Interviewer: The target is a zinc-ribbon domain containing protein from Gammaproteobacteria: MNKVPLNRNEYSQESKRSVGHEFLAAYYEDIKYVCIKCDSEAVFLAQDQKQAYEVRKEYMWIERNLCYICWKQMRAIKAELYRVEREYCENKPKALSNKEFLTQWLGMLDLYPKFGKKANFARIDFVKKHLANNVR

The starting antibody Fv, numbered sequentially along its heavy (H:) and light (L:) chains, is: VH: QITLKESGPTLVKPTQTLTLTCTFSGFSRSDPVHEDSWIRQPPGKALEWLASILPFNVKSYNPSLKSRLTVTKDTSKNQVVLTMTNMDPVDTATYYCARLGSNAEIYWGQGTLVTVSS VL: DIQMTQSPSSLSTSVGDRVTITCRASQDIRSYLAWYQQKPGKAPKLLIYDATSLQSGVASRFSGSGSGTDFTFTISSLQPEDVATYFCQQHSLDSWTFGQGTKLEIK

The predicted pose of the binder on its target:
């Protein structure tokens, strides 16, 4: 295990005000955690912690809960949800009359929350309604 | 340890469809998630990414080749399959499969040379 | 679309010298970068993963550093068997991108 020197002066102002800030060790060490999606063990490497907190100024107490692969998968689904929303907005009648489009959209809307994200119940209900209308 | 083996034809004719299979063996059941990718390298040229597949059939493709590529996964056989349509002599390359694990480690197959020639 | 710019394209130096190769990503890829060694007719051999982690069985003279957009690969003391082409590779999101390579030779 590599120890990576910690410089508290480089932290964000929000992190500096946190209760635990002054109790930090002199070094980062790897943090093991379990992915909430797939239950695999994951590691937040000491060097990555330094980059996140000192360079990118991320808040130091934000919890990591997805492994790298599940995080990549979540990001891909998020990007596709964004793309599908734009396609719908560009031609609503075409999107709403396309059963395959709506089915794929609903599948992604249902899958996304399994990565610890908030479900979009309004959009889920909207897509379900229009799928029912497309039975004919 | 994880080993990857590419298999398929070594010679195809122009316009034919190439189908390559990557077979994974020797891995532990303790690493249930990964990204599997196909990469090629024309002789003397740089590596070119073709396609990737993530869990639950989440796929991505090289945009310049997307219309010609399909990647699928058969978890019961521990296999990932690449299909590339309308092969041309410029597609002559060594084709590799690779696996990216949850710890960001990457495992490569030995590669298979595919020659596209009349 | 993430571009990887690797430099230098070739390098000729002496046994025992320190070798430095750089890669720059067109956007932030955090630590999701790997370094490879490739010899003619062989598959790429992974040397460094996750920007800084030495692959099991790889000599300690190889090292990687950097995060974000700027990455460096170092051979602390060049050995005759290190003659090869070296590549960086990113895998941060929905694509993999490879650097064009650095051909390393001994004077």
């Amino acid at each position: 295990m590599n120890k990576v020197p910690l410089n508290r002066n480089e932290y964000s102002q929000e992190s500096k005000r946190s209760v635990g800030h002054e109790f930090l060790a002199a070094y980062y060490e790897d943090i093991k955690y379990v992915c909430i999606k797939c239950d695999s063990e994951a590691v937040f490497l000491a060097q990555d912690q330094k980059q996140a907190y000192e360079v990118r100024k991320e808040y130091m107490w934000i919890e990591r809960n997805l492994c790298y692969i599940c995080w990549k998968q979540m990001r891909a689904i998020k990007a596709e949800l964004y793309r599908v929303e734009r396609e719908y907005c560009e031609n609503k009648p075409k999107a709403l009359s396309n059963k395959e489009f709506l089915t794929q959209w609903l599948g992604m809307l249902d899958l996304y929350p399994k990565f610890g994200k908030k479900a979009n119940f309004a959009r889920i209900d909207f897509v379900k309604k229009h799928l029912a209308n497309n039975v004919r | 340890q994880i080993t990857l083996k590419e298999s398929g034809p070594t010679l195809v004719k122009p316009t034919q469809t190439l189908t390559l299979t990557c077979t994974f063996s020797g891995f532990s059941r303790s690493d249930p998630v990964h990204e599997d990718s196909w990469i090629r390298q024309p002789p003397g040229k740089a590596l070119e990414w073709l396609a990737s597949i993530l869990p639950f059939n989440v796929k991505s493709y090289n945009p310049s080749l997307k219309s010609r590529l399909t990647v699928t996964k058969d978890t019961s056989k521990n296999q990932v399959v690449l299909t590339m349509t309308n092969m041309d002599p410029v597609d002559t390359a060594t084709y590799y499969c690779a696996r990216l694990g949850s710890n960001a480690e990457i495992y490569w197959g030995q590669g298979t040379l595919v020659t596209v020639s009349s | 679309d993430i571009q990887m710019t690797q430099s230098p394209s070739s390098l000729s130096t002496s046994v025992g010298d320190r070798v430095t190769i750089t890669c720059r990503a067109s956007q932030d890829i955090r630590s999701y970068l790997a370094w490879y060694q490739q010899k003619p007719g062989k598959a790429p051999k992974l040397l460094i993963y996750d920007a800084t982690s030495l692959q099991s069985g790889v000599a300690s003279r190889f090292s990687g550093s950097g995060s974000g957009t700027d990455f460096t690969f170092t051979i602390s003391s060049l050995q005759p068997e290190d003659v090869a082409t070296y590549f960086c590779q990113q895998h941060s999101l929905d694509s993999w991108t490879f650097g064009q390579g650095t051909k390393l030779e001994i004077k």

Designer: The structures are modeled, so every effect on binding is a prediction rather than a measurement.

Interviewer: What does the first step, L:T52I, do?

Designer: Predicted affinity is essentially unchanged, so threonine stays. L:Thr52 in CDR-L2 has no stable partner, and although isoleucine reaches target Leu45, that hydrophobic contact seems to add little.

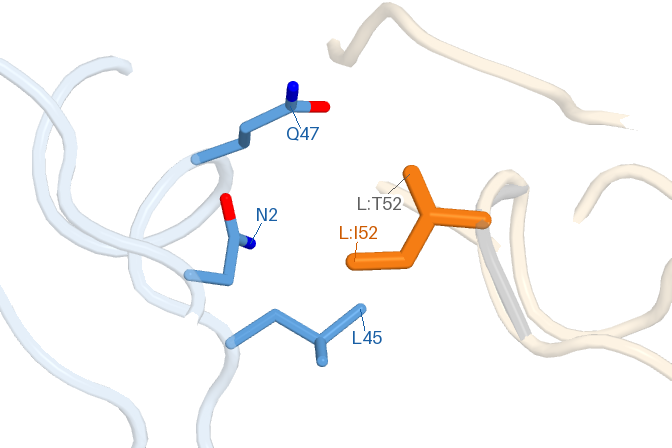
L:T52I near target Asn2, Leu45 and Gln47, with the old binder laid onto the new pose; the old side chain is gray, the new one orange and target residues blue. Throughout, dashed lines are the polar contacts of just the one model drawn; a bond that most other predictions lack is treated as absent in the text.

Interviewer: What about H:E35V + L:S53N + L:S92A?

Designer: The predicted effect is strongly negative. Beforehand, H:Glu35 forms a salt bridge with target Lys72, L:Ser92 grazes the target and L:Ser53 has no lasting contact. The variant cannot be placed reliably, so blaming the lost charge pair is only a guess.

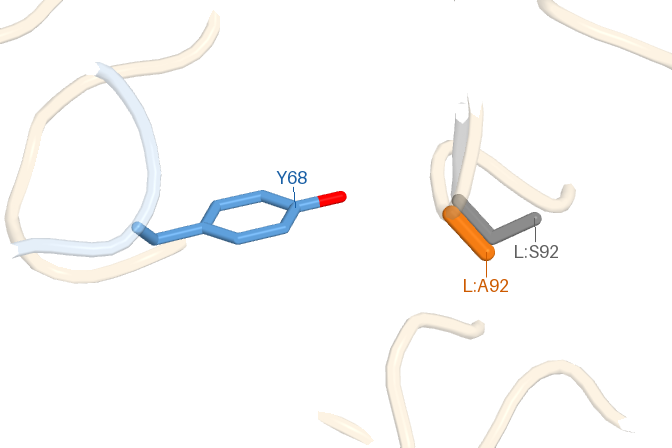
L:S92A beside target Tyr68, with the variant laid onto the earlier design's pose.

Interviewer: And L:R30Y, in CDR-L1?

Designer: Predicted affinity is higher, making this the best design so far. L:Arg30 lies against target Arg56 and Trp71, with its positive charge close to Arg56 and Arg64. Tyrosine keeps the packing with a neutral ring, which probably relieves the repulsion.

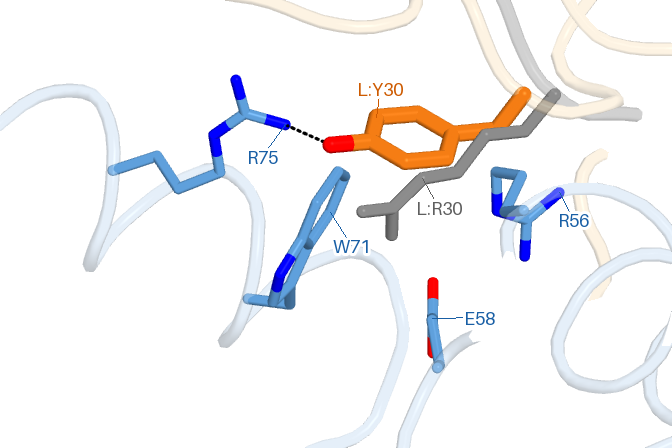
L:R30Y among target Arg56, Glu58, Trp71 and Arg75.

Interviewer: How does L:Y32L fare on that background?

Designer: It is predicted to impair binding and is dropped. L:Tyr32 rests against target Tyr68 and Trp71, whereas leucine meets Tyr68 and Lys72. The pose shifts: H:Val33 leaves target Cys38 and Ile69 for Gln73. The shorter, branched side chain may support the original seating less well.

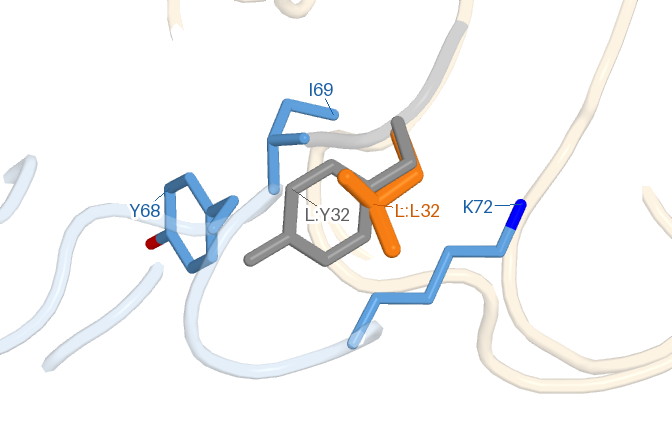
L:Y32L with target Tyr68, Ile69 and Lys72, the old binder laid onto the new pose.

Interviewer: What happens with H:V33T, in CDR-H1?

Designer: The predicted effect is about neutral, and valine remains. It contacts target Cys38 and Ile69, while the similarly shaped but more polar threonine keeps only Cys38. That Ile69 contact appears dispensable.

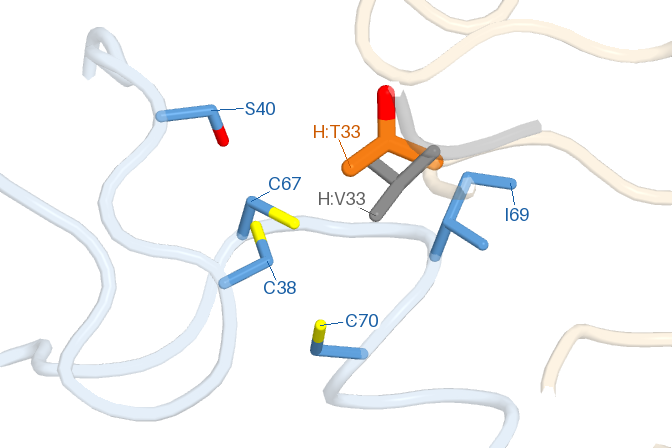
H:V33T near target Cys38, Ser40, Cys67, Ile69 and Cys70.

Interviewer: And L:H91N, in CDR-L3?

Designer: Predicted affinity is much lower, so histidine stays. Asparagine preserves the backbone hydrogen bonds to target Tyr68 and Lys72 and the further hydrogen bond to Tyr68. However, it no longer packs against Tyr68, and H:Ser102 loses target Cys67. This suggests that hydrogen bonds cannot replace the fit of the histidine ring.

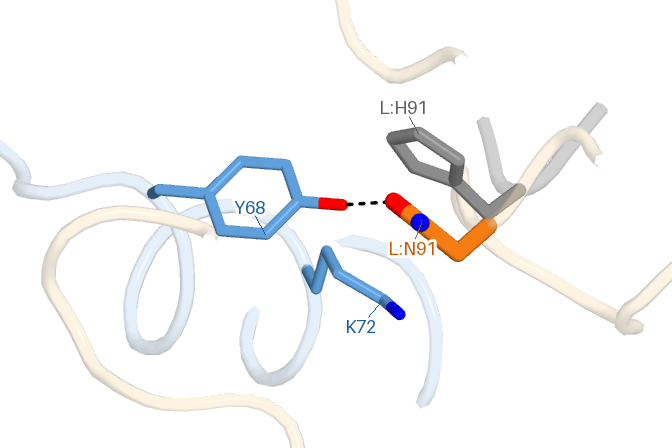
L:H91N beside target Tyr68 and Lys72.

Interviewer: What comes of H:S102P + H:A104N + L:H91Q?

Designer: Together they are predicted to impair binding, and none is kept. In CDR-H3, H:Ser102's contact with target Cys67 and H:Ala104's with Tyr68 become glancing. L:Gln91 retains the backbone bonds and Tyr68 packing but loses the other hydrogen bond. Any of these could contribute.

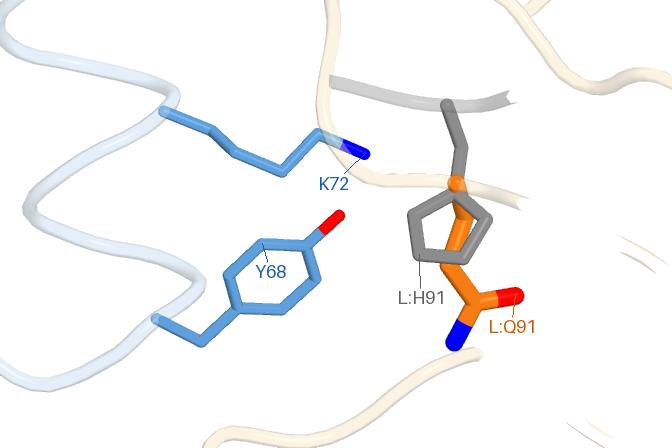
L:H91Q beside target Tyr68 and Lys72.

Interviewer: And H:P32A + H:E35D + L:Y32G?

Designer: The predicted effect is negative, so the best design so far stands. H:Asp35 still forms the salt bridge to target Lys72, and H:Ala32 gives up only a faint touch on Ser40. L:Gly32, lacking a side chain, loses most of tyrosine's contact with target Tyr68 and Trp71. That is a plausible cause, though this step does not isolate it.

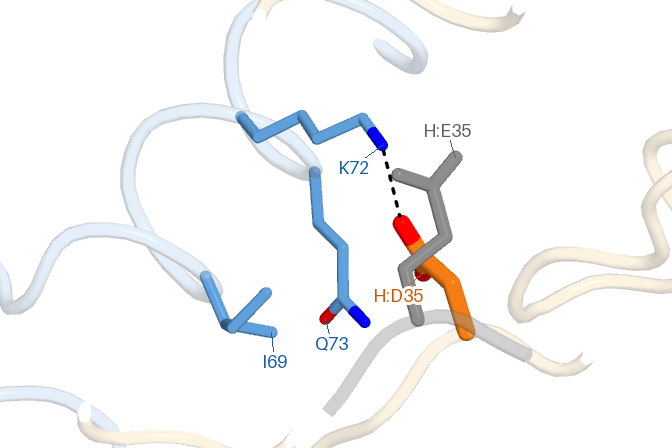
H:E35D with target Ile69, Lys72 and Gln73.

Interviewer: What does H:L54F do in CDR-H2?

Designer: It is predicted to improve binding and joins L:R30Y in the best design so far. Leucine only skims target Ile69, Lys72 and Gln73, while phenylalanine settles against Lys72 and Gln73, probably because its broad ring covers their aliphatic stems better. Elsewhere, L:Asp94 gains target Ala76, H:Ala104 loses Tyr68, and H:Lys66 approaches the like-charged Arg83.

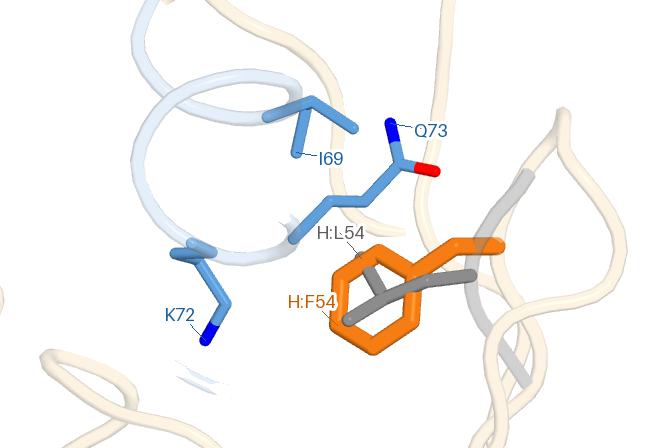
H:L54F with target Ile69, Lys72 and Gln73.

Interviewer: How about H:F54W + H:S102G + L:Y30L?

Designer: Predicted affinity is far lower, and the set is discarded. It enlarges the ring beside target Lys72 and Gln73, makes CDR-H3 more flexible and removes the ring beside target Arg56 and Trp71. No trustworthy pose emerges, so contacts cannot tell us which matters.

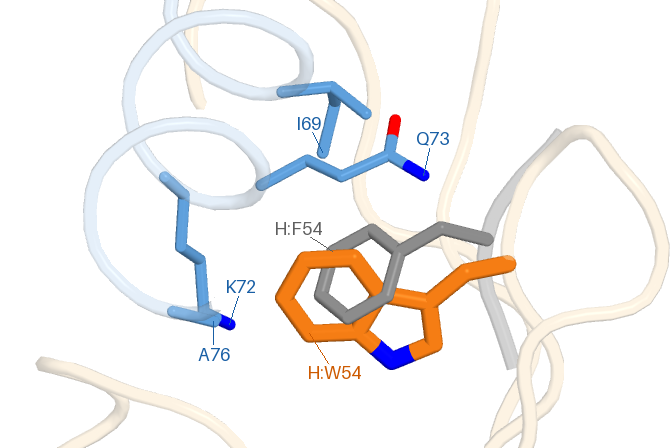
H:F54W near target Ile69, Lys72, Gln73 and Ala76.

Interviewer: And L:Y32M + L:H91Q + L:L93D?

Designer: These are predicted to impair binding severely and are not kept. Methionine retains target Tyr68 and adds Lys72, and L:Asp93 keeps leucine's backbone bond to Lys72, but L:Gln91 loses histidine's whole grip on Tyr68. The binder shifts, again pulling H:Val33 off target Cys38 and Ile69. The edits may jointly unsettle the fit around Tyr68.

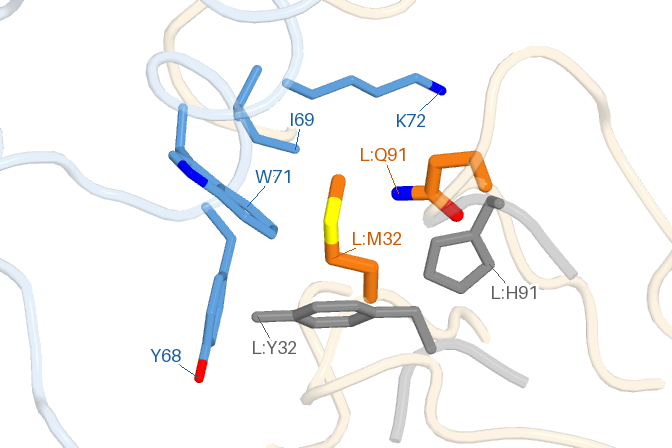
L:Y32M and L:H91Q with target Tyr68, Ile69, Trp71 and Lys72.

Interviewer: What does H:S102P do alone?

Designer: Its predicted effect is negative, so serine stays. Serine merely brushes target Cys67, Tyr68 and Ile69, whereas proline sits against Cys67 and gains a backbone-to-backbone hydrogen bond with Tyr68. These contacts look favorable and do not explain the result.

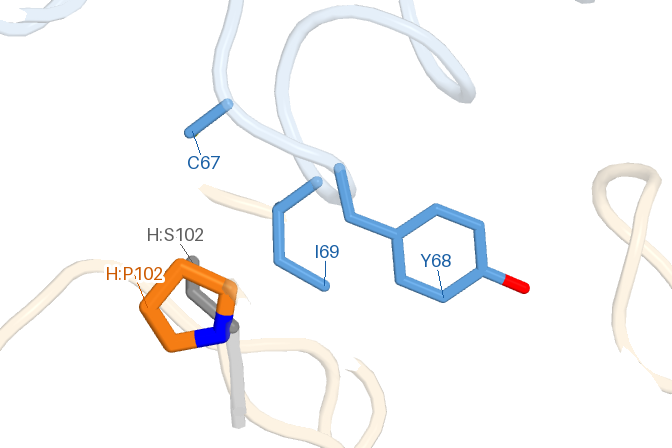
H:S102P beside target Cys67, Tyr68 and Ile69.

Interviewer: And H:F54T?

Designer: Much lower predicted affinity keeps phenylalanine in place. Threonine loses the packing against target Lys72 and Gln73 and only grazes Ile69, while H:Val58 loses target Ile77. A new backbone bond from L:Ser92 to target Arg75 does not compensate. A small polar side chain probably leaves this helix surface uncovered.

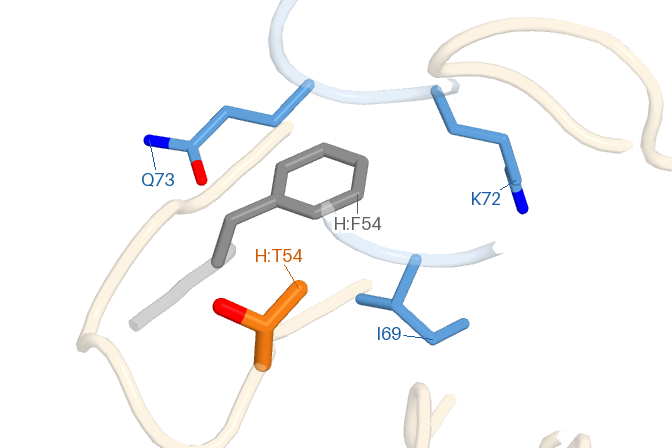
H:F54T with target Ile69, Lys72 and Gln73.

Interviewer: What about H:L100F, in CDR-H3?

Designer: The predicted effect is sharply negative, and leucine is retained. It nestles among target Tyr68, Ile69 and Lys72. A larger, rigid ring may not fit there, but the variant has no dependable pose to confirm that.

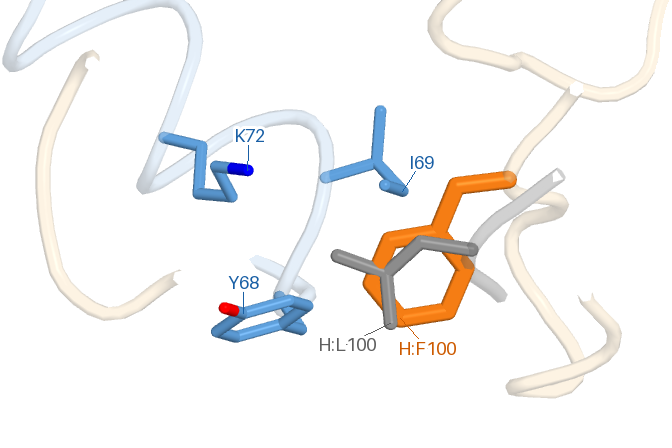
H:L100F among target Tyr68, Ile69 and Lys72.

Interviewer: How does L:H91V fare?

Designer: It is predicted to impair binding greatly, so histidine stays. Valine keeps the backbone bonds to target Tyr68 and Lys72 but loses the other hydrogen bond and the packing with Tyr68. As with asparagine, lost packing is the likely cost.

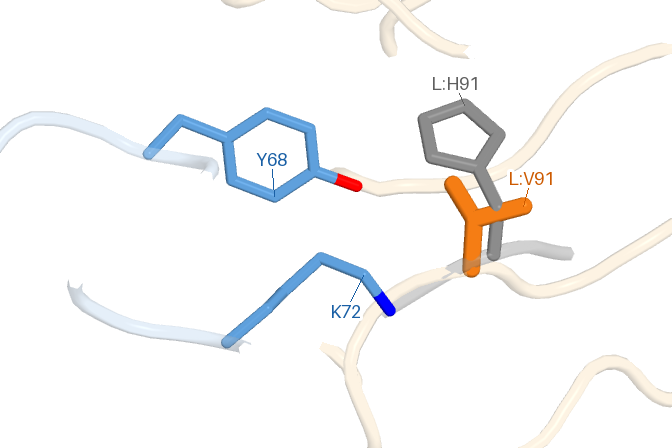
L:H91V beside target Tyr68 and Lys72.

Interviewer: And L:Y30L by itself?

Designer: Predicted affinity is lower, and tyrosine remains. Leucine holds on to target Arg56 but no longer reaches Trp71. Both side chains are neutral, so tyrosine's ring seems to offer something beyond removing arginine's charge.

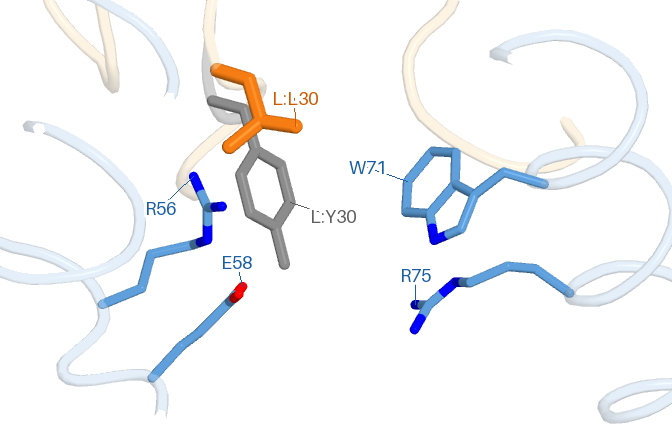
L:Y30L among target Arg56, Glu58, Trp71 and Arg75.

Interviewer: What comes of H:P32G + L:Y32R + L:S92Y?

Designer: The predicted effect is positive, and all three are carried forward. Where L:Ser92 makes only light contact, tyrosine hydrogen-bonds to target Arg56 and leans on Trp71. L:Arg32 preserves the packing against target Tyr68, and H:Gly32 just brushes Ser40. L:Asp28 also gains hydrogen bonds to target Gln51 and Arg56, while H:Leu100 loses Tyr68. The new tyrosine is a tempting explanation, but the credit belongs to the set.

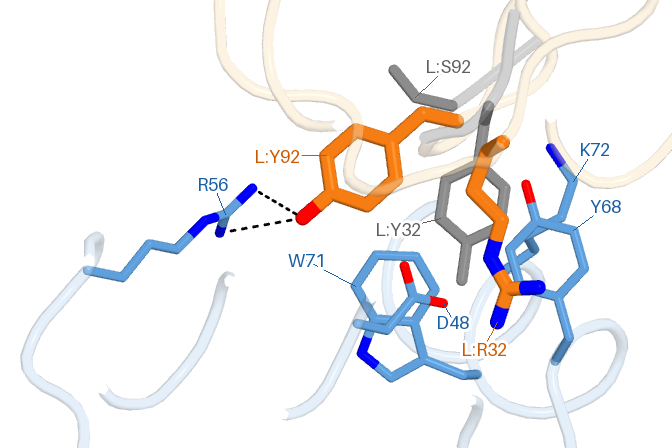
L:S92Y and L:Y32R with target Asp48, Arg56, Tyr68, Trp71 and Lys72.

Interviewer: Which design is best overall?

Designer: The one carrying H:P32G + H:L54F + L:R30Y + L:Y32R + L:S92Y. Its predicted affinity is far higher than the starting design's, and its interface is modeled with moderate confidence. Its sequence is: VH: QITLKESGPTLVKPTQTLTLTCTFSGFSRSDGVHEDSWIRQPPGKALEWLASIFPFNVKSYNPSLKSRLTVTKDTSKNQVVLTMTNMDPVDTATYYCARLGSNAEIYWGQGTLVTVSS VL: DIQMTQSPSSLSTSVGDRVTITCRASQDIYSRLAWYQQKPGKAPKLLIYDATSLQSGVASRFSGSGSGTDFTFTISSLQPEDVATYFCQQHYLDSWTFGQGTKLEIK

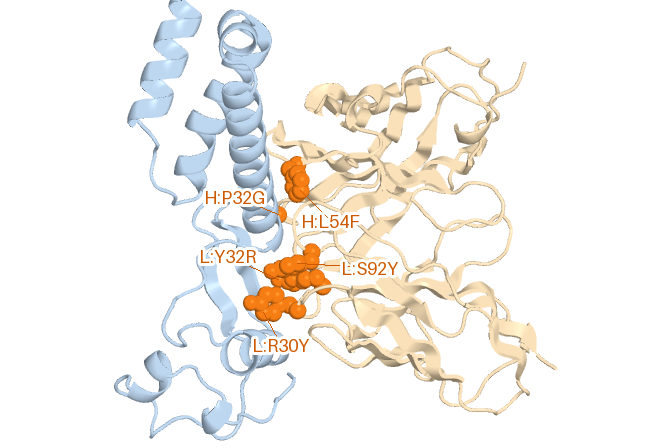
The whole final complex, with the target pale blue, the binder pale orange and side chains that differ from the start as orange spheres.

Interviewer: What does this target want from a binder?

Designer: The predictions favor close packing along the target helix bearing Tyr68, Ile69, Trp71, Lys72 and Gln73. That means L:His91 both packing and hydrogen-bonding with Tyr68, the H:Phe54 ring over Lys72 and Gln73, and aliphatic H:Leu100 at Ile69. An acid such as H:Glu35 opposite Lys72 looks worth keeping, though no step tests it alone.

Near target Arg56, they favor the neutral aromatic L:Tyr30, which in the final model also hydrogen-bonds to target Glu58, while L:Asp28 forms a salt bridge with Arg56. L:Tyr92, L:Arg32 and H:Gly32 are supported only as a group.

They disfavor arginine or leucine in place of L:Tyr30, leucine at L:32, asparagine or valine for L:His91, threonine for H:Phe54, phenylalanine for H:Leu100 and proline for H:Ser102. An added contact alone does not guarantee higher predicted affinity.